The target is an ABM domain-containing protein from Bacteroidota.

Target sequence: MSTTAEIICVAAEWRTRPEHVDTICRLMREAATAVRAHEPGNLLYVAHQDPKDPAHFLFYEQYANQAALDAHVASAHYKELVAAQIVPLLTERNVTLYRLLA

Starting nanobody, numbered sequentially along the chain: EVQLVESGGGLVQPGGSLRLSCAASGFSVSTSIMAWFRQAPGKEREFVAESIRADLISYGASVVGRFTMSRDDSKNTVYLQMNSLRAEDTAVYYCAAFPKVSPTSAALYWGQGTLVTVSS

Computed backbone of the complex, before any changes:
């Protein structure tokens, strides 16, 4: 029941140190699995690794509305995997929100 | 120069309150992801709170309902209001930031920490 005007798109760009790449990949896969299993308001949650720089990652995400995004950051899997384990291993983190255009 | 300076730690009795501050320089907290972590002696660093935007905040399960994170843009400072403190809240509290210093770069910075001791 989402409209294009309500959909919130998130681009989360991360960099880590080379020694943490395997850990970040595992955690990103675990996070994606948990989002798909537990977040009905998430419309898309895709992890990308840069083929030229394995320590560089992008999550592209879509949420039906603000309440769905709020539920994502309040979720146990976000707190336990992303906030508690991924974030302290990052050397860079950029998060940008967009409105869905097309 | 990006800097984060925590303050407000100290000794407090169980059930008490403290307000921690993290004064930022070299970037604007209003446009940056800000966070609090803590580390108790002999334990791994624990997520406490994260503000992706002023209206998008997440709390660790052990502190939700007791701690509140906020920002004061006029002072370029973030706060952690800690209520109903317990012995297990004893830790060094660290401010962390991913300042947007350019459109494509937001590197991780840590403060030096402030000690909170909850003891009778």
């Amino acid at each position: 029941m989402s409209t294009t005007a309500e959909i919130i798109c998130v681009a989360a760009e991360w960099r880590t140190r080379p020694e943490h790449v395997d850990t970040i990949c595992r955690l990103m896969r675990e996070a994606a699995t948990a989002v798909r299993a537990h977040e009905p308001g998430n419309l898309l949650y895709v992890a990308h690794q840069d083929p030229k720089d394995p320590a560089h990652f992008l999550f592209y995400e879509q949420y039906a509305n603000q309440a769905a995004l709020d539920a994502h950051v309040a979720s146990a899997h976000y707190k336990e995997l992303v906030a508690a384990q991924i974030v302290p291993l990052l050397t860079e983190r950029n998060v940008t929100l967009y409105r869905l255009l097309a | 120069e990006v800097q984060l300076v925590e303050s407000g730690g100290g000794l407090v009795q169980p059930g008490g309150s403290l307000r921690l501050s993290c004064a930022a320089s070299g970037f604007s907290v209003s446009t940056s992801i800000m966070a609090w972590f803590r580390q108790a002696p002999g334990k791994e660093r624990e997520f406490v709170a994260e503000s992706i935007r002023a209206d998008l905040i997440s709390y660790g399960a052990s502190v939700v309902g007791r701690f509140t994170m906020s920002r004061d843009d006029s002072k370029n400072t973030v706060y952690l209001q800690m209520n109903s403190l317990r012995a297990e809240d004893t830790a060094v509290y660290y401010c962390a930031a991913f300042p947007k210093v350019s459109p494509t770069s937001a590197a991780l910075y840590w403060g030096q920490g402030t000690l909170v001791t909850v003891s009778s």

Every structure and binding outcome here comes from computer prediction rather than measurement.

What do the binder edits A54P and K100R do? A54, in CDR2, has no steady target contact, while K100, in CDR3, hydrogen-bonds to target N94. Predicted affinity increases, and this design becomes the baseline. P54 also lacks a steady contact, and R100 keeps the N94 bond. Binder S105 gains a hydrogen bond to target E92, while binder A106 stops packing on N94. Proline may stiffen its loop, but either edit could be responsible.

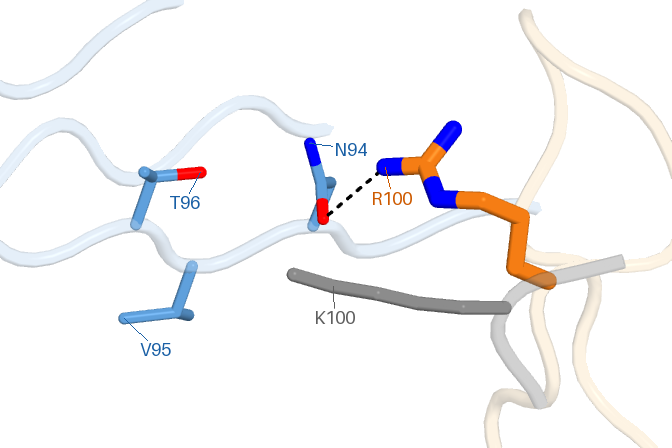
K100R beside target N94, V95 and T96, with the old side chain gray, the new one orange and target residues blue. Dashes in these pictures mark polar contacts in a single prediction; the text goes by what most predictions agree on, which may be fewer bonds.

How much does that bond from CDR3 to target E92 matter, if S105A removes the hydroxyl? Predicted affinity is about the same, and the baseline stays. A105 only grazes target E92 and N94, so the bond seems dispensable.

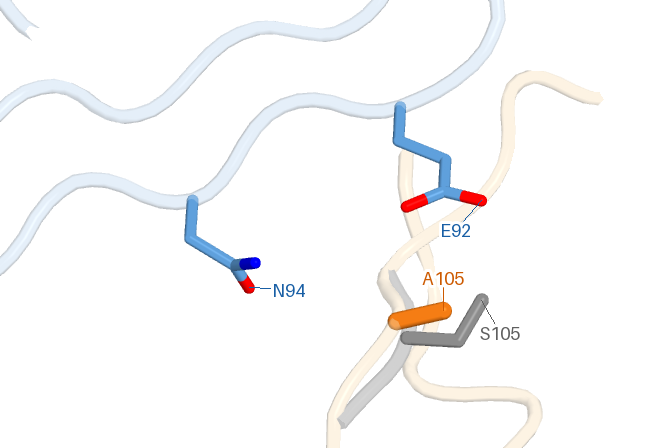
S105A with target E92 and N94.

What about S58Y with S105R? In CDR2, S58 rests against target V73 and hydrogen-bonds to its backbone, while S105 bonds to target E92. The design is far less likely to bind, by the model, and is dropped. No reliable pose emerges. Tyrosine may crowd the helix carrying V73, though arginine could also be at fault.

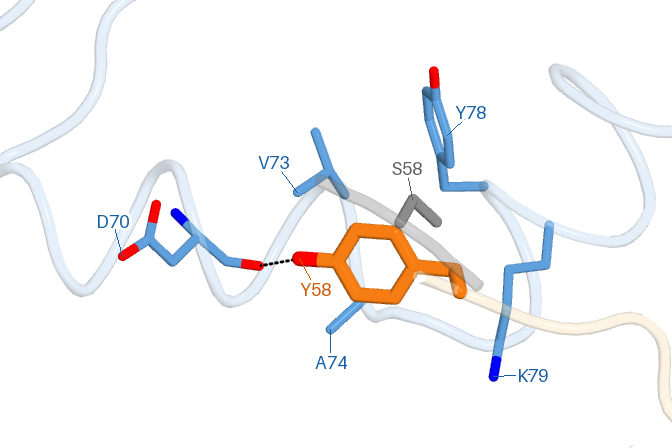
S58Y with target D70, V73, A74, Y78 and K79.

How does L56Y fare alongside S105D? L56, in CDR2, lies against target L69 and V73, and S105 still bonds to target E92. Predicted affinity decreases sharply, so the baseline holds. The model cannot place this binder with confidence. Tyrosine might overfill the leucine's site, or aspartate might repel E92.

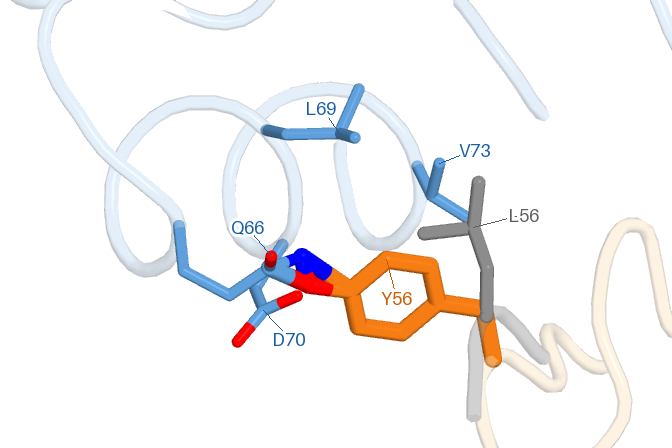
L56Y with target Q66, L69, D70 and V73.

Suppose CDR3 takes F98L and A106G? F98 nestles against target V87, L90, E92 and R93, and A106 pairs backbone to backbone with R93. By the model, binding becomes much less likely, and both edits are discarded. The pose is uncertain. Leucine may cover less surface than the ring, and glycine may loosen the backbone pairing.

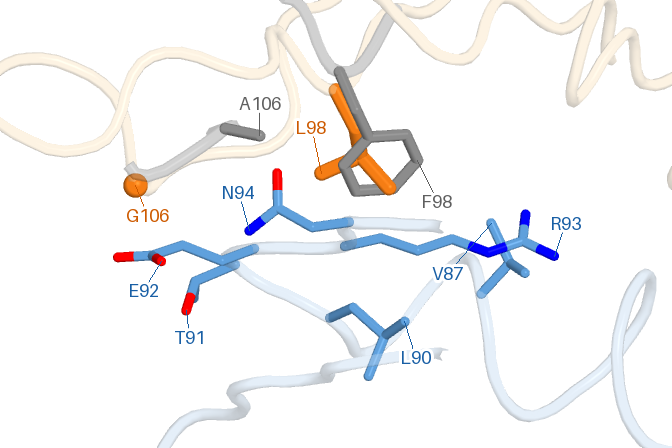
F98L and A106G with target V87, L90, T91, E92, R93 and N94.

And if F98L comes with S58G instead? These replace the ring against target V87, L90, E92 and R93 and the serine bonded to target V73. Predicted affinity decreases steeply, leaving the baseline in place. Again there is no trustworthy pose. The shared F98L is a suspect, but it is never tried alone, and glycine also removes a hydrogen-bonding group.

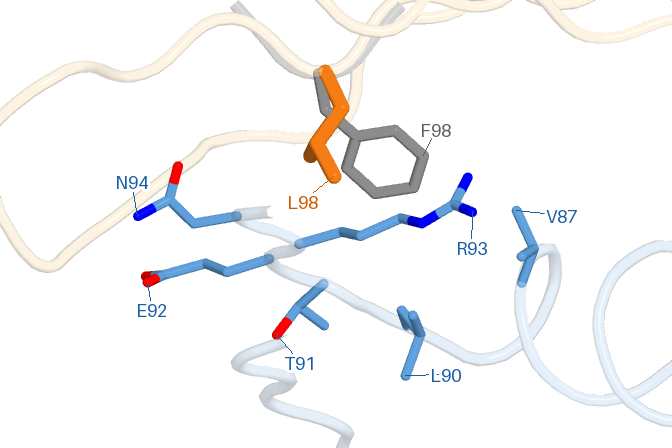
F98L, laid onto the baseline's pose, with target V87, L90, T91, E92, R93 and N94.

What follows from Y59F and L108Q? Y59, in CDR2, bonds through its backbone to target K79, and L108, in CDR3, pairs with the backbone of target T91. This variant is much less likely to bind, by the model, and is set aside. Both bonds survive, and Q108 adds one to the backbone of target V87. Binder A106 regains packing on target N94, while binder F98 loses target L90. Perhaps a polar residue at 108 disturbs nearby hydrophobic packing, though Y59F may contribute.

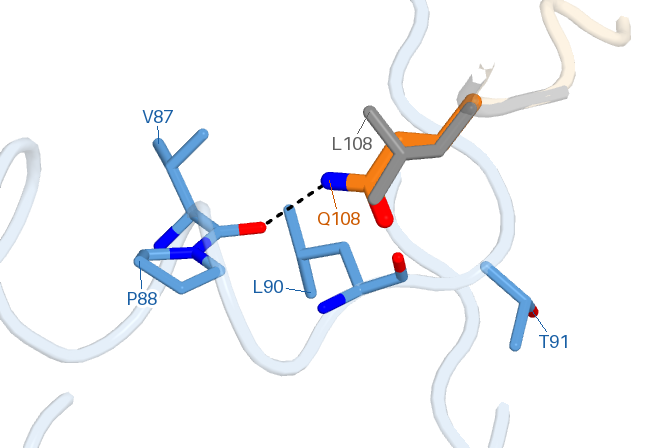
L108Q with target V87, P88, L90 and T91.

What happens with R53F alone, in CDR2, where the arginine leans on target L97? Predicted affinity increases, giving a new baseline. F53 touches both V95 and L97 of the target. An uncharged ring probably suits these hydrophobic strand residues better than a flexible, charged side chain.

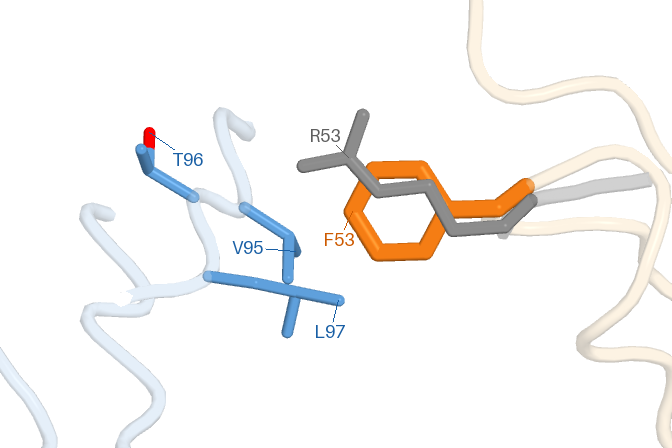
R53F with target V95, T96 and L97.

How does S58L do on its own? The serine bonds to the backbone of target V73 and, in this baseline, touches both V73 and Y78. The model makes binding far less likely, and the serine stays. No dependable pose is found. Leucine adds bulk and cannot make the side-chain hydrogen bond, which suggests that this site prefers something small and polar.

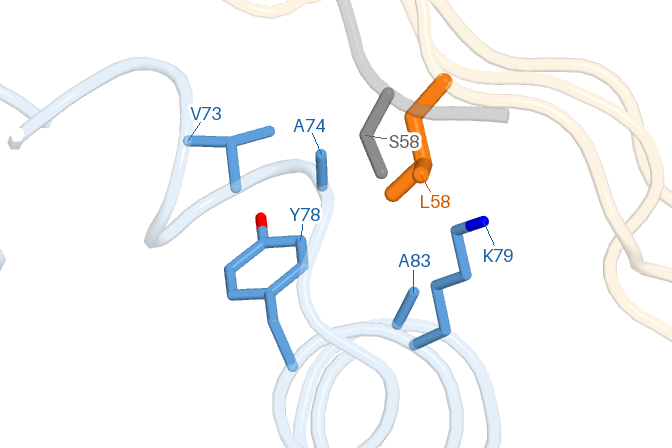
S58L with target V73, A74, Y78, K79 and A83.

Where do I33F and R100Q lead? I33, in CDR1, sits on target R93 and V95, and R100 bonds to target N94. There is a large decrease in predicted affinity, so neither is kept. F33 trades V95 for target V87, Q100 scarcely reaches N94, and binder I52 picks up target V73. The shifted packing or the lost bond could each explain the result.

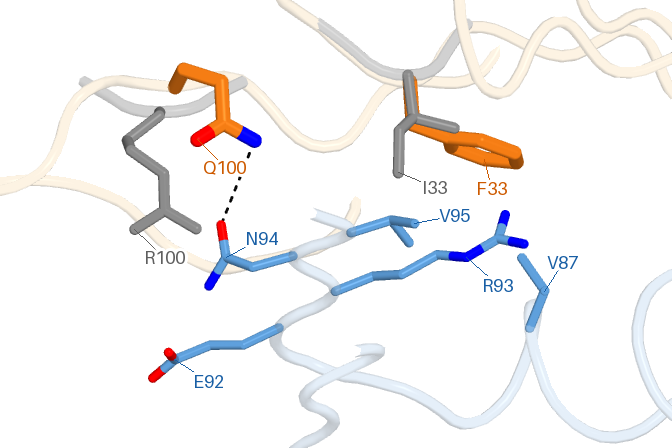
I33F and R100Q with target V87, E92, R93, N94 and V95.

What of F53G with R100M, replacing the ring on target V95 and L97 and the arginine bonded to target N94? By the model, the design is far less likely to bind, and the baseline stands. G53 has no steady contact, and M100 only brushes N94. Two interactions vanish together, and both losses plausibly matter.

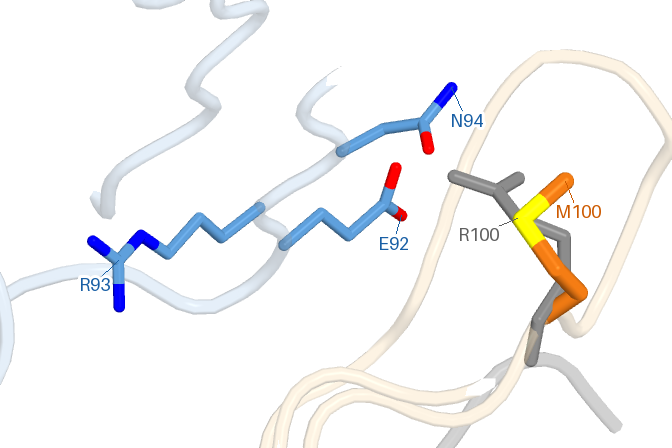
R100M with target E92, R93 and N94.

How do F53W and A107Q compare with the baseline? F53 covers target V95 and L97, while A107, in CDR3, hardly touches target T91. Predicted affinity decreases greatly, and the pair is dropped. W53 keeps both partners and Q107 meets target E92, but binder I52 loses V95. The larger ring may displace its neighbor, though the contacts do little to explain so large a change.

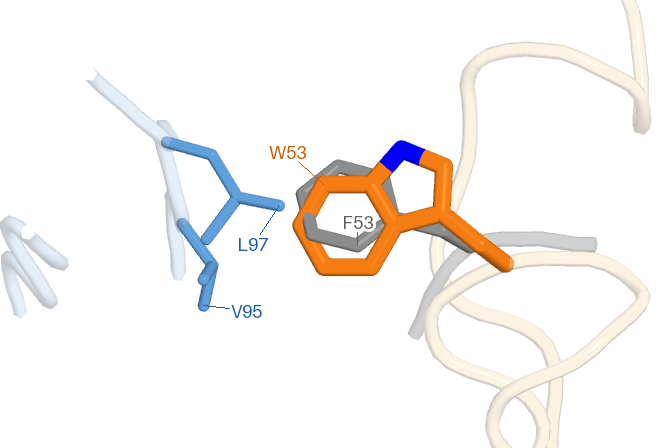
F53W with target V95 and L97.

What if F53A is combined with L108N? F53 lies on target V95 and L97, and L108 here packs against target P88. Binding is much less likely, by the model, so the baseline is unchanged. A53 makes no steady contact. N108 bonds to the backbones of target L90 and T91, while binder F98 loses L90 and E92. As with Q108, new hydrogen bonds accompany reduced F98 packing, although the missing ring at 53 could explain the drop too.

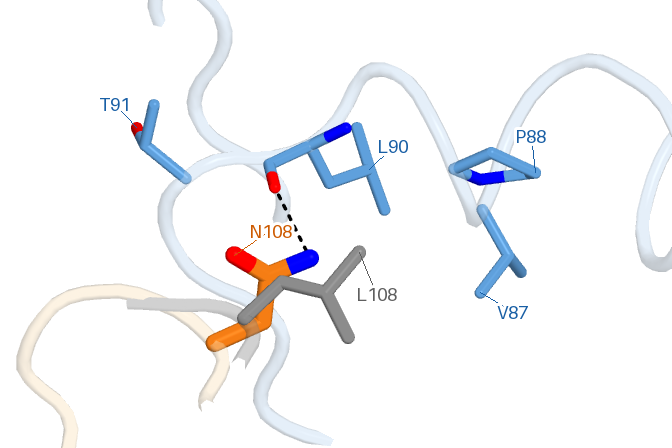
L108N with target V87, P88, L90 and T91.

What do P99A and A107R bring to CDR3? P99 has no steady target contact, and A107 just skims target T91. Predicted affinity increases substantially, and this becomes the baseline. A99 still has no steady partner, but R107 lies against target E92 and forms a salt bridge with it. That charge pairing, which Q107 could not offer, is a likely reason, though removing proline may also help the loop settle.

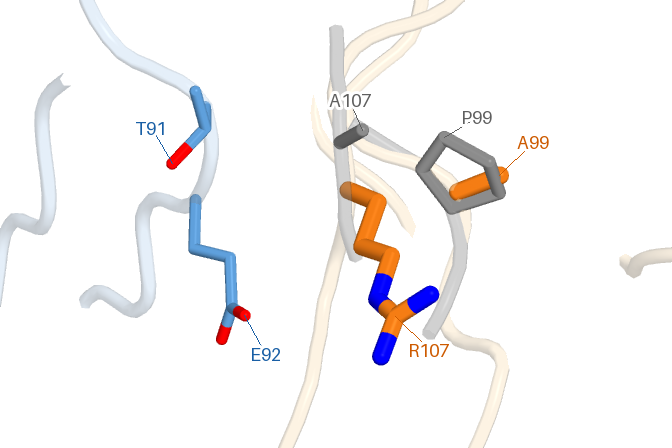
A107R and P99A with target T91 and E92.

Now what about L56I and A106S? L56 contacts target L69 and V73, and A106 pairs with the backbone of target R93. The variant is less likely to bind, by the model, and is not kept. I56 retains both contacts. S106 keeps the pairing and adds hydrogen bonds to target N94, while binder R100 loses its own. That exchange, or isoleucine's different shape, may account for the decline.

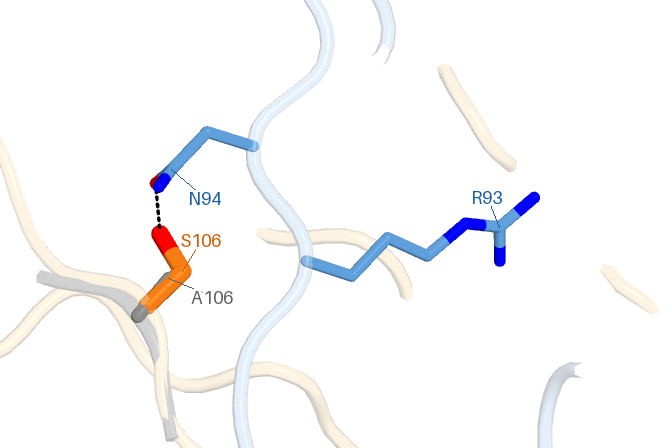
A106S with target R93 and N94.

What does S58D do, given that the serine touches target V73 and bonds to its backbone? Predicted affinity decreases, so serine remains. D58 still touches V73 and forms a salt bridge with target K79, and binder L108 gains packing on target T91. But aspartate cannot donate a hydrogen bond as serine does, and the salt bridge apparently fails to make up for losing the V73 bond.

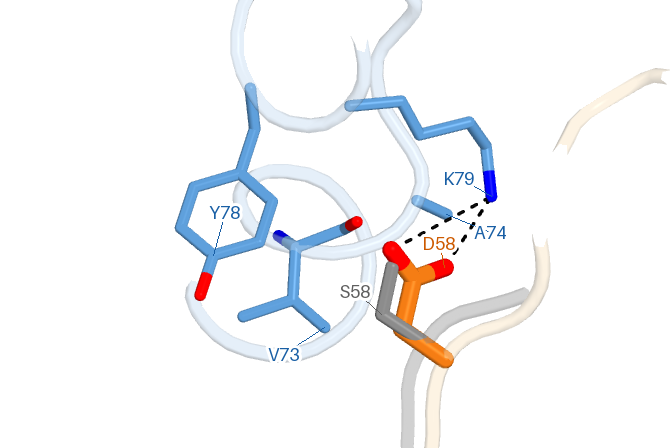
S58D with target V73, A74, Y78 and K79.

And A106N alone, at the residue paired with the backbone of target R93? Predicted affinity is essentially unchanged, and the baseline stays. N106 preserves the pairing and bonds to target N94, but binder R100 loses its N94 bond and binder E50 stops packing on target Y78. As with S106, one partner for N94 seems merely to replace another.

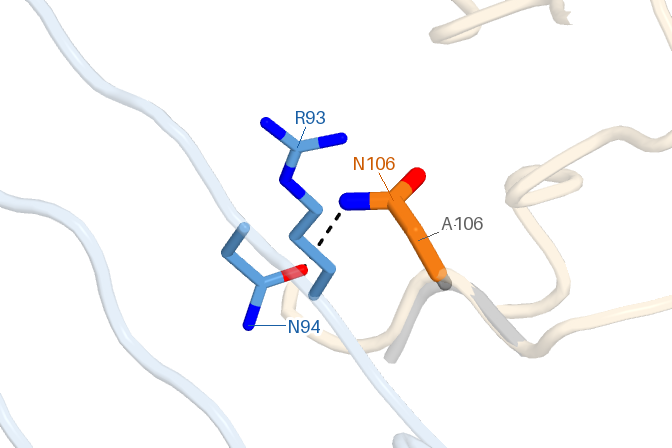
A106N with target R93 and N94.

The best design overall comes from the P99A and A107R round and also carries A54P, K100R and R53F. By the model, it is far more likely to bind than the starting nanobody, and its interface is confidently predicted.

Its sequence: EVQLVESGGGLVQPGGSLRLSCAASGFSVSTSIMAWFRQAPGKEREFVAESIFPDLISYGASVVGRFTMSRDDSKNTVYLQMNSLRAEDTAVYYCAAFARVSPTSARLYWGQGTLVTVSS

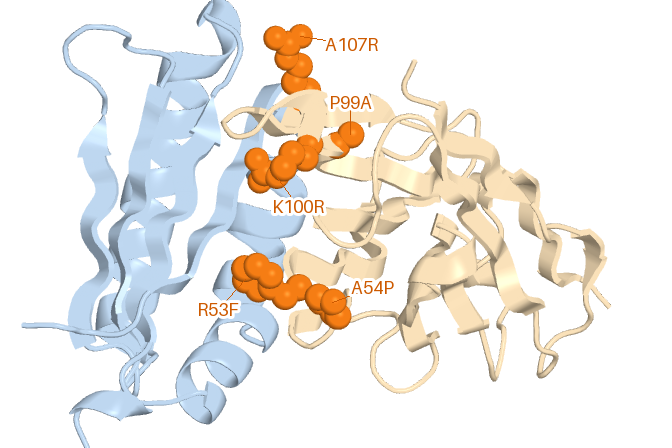
The whole final complex, with the target pale blue, the binder pale orange and side chains that differ from the start shown as orange spheres.

So what does this target want? Along its strand, the predictions favor a phenylalanine at binder 53 over target V95 and L97, and backbone pairing from binder 106 and 108 to target R93 and T91. The best design also places binder R107 against target E92, gives target N94 a hydrogen bond from binder R100, and retains the hydrophobic packing of binder I33 and F98. Binder 105 tolerates alanine, and 106 tolerates asparagine.

Along the helices, the predictions favor a small hydrogen-bond donor, serine, at binder 58 beside target V73, and keeping binder L56 against target L69 and V73. Binder E50 bonds to target Y78 and R93, while framework F37 and F47 cover target P88, A83 and A84, though these three binder positions are never varied.

The predictions argue against bulk or negative charge at binder 58. More tentatively, because the edits come in pairs, they disfavor shrinking the rings at 53 and 98, enlarging 33, 53 or 56, putting uncharged residues at 100, and making 108 polar. Above all, they favor new contacts that leave the existing packing and hydrogen bonds intact.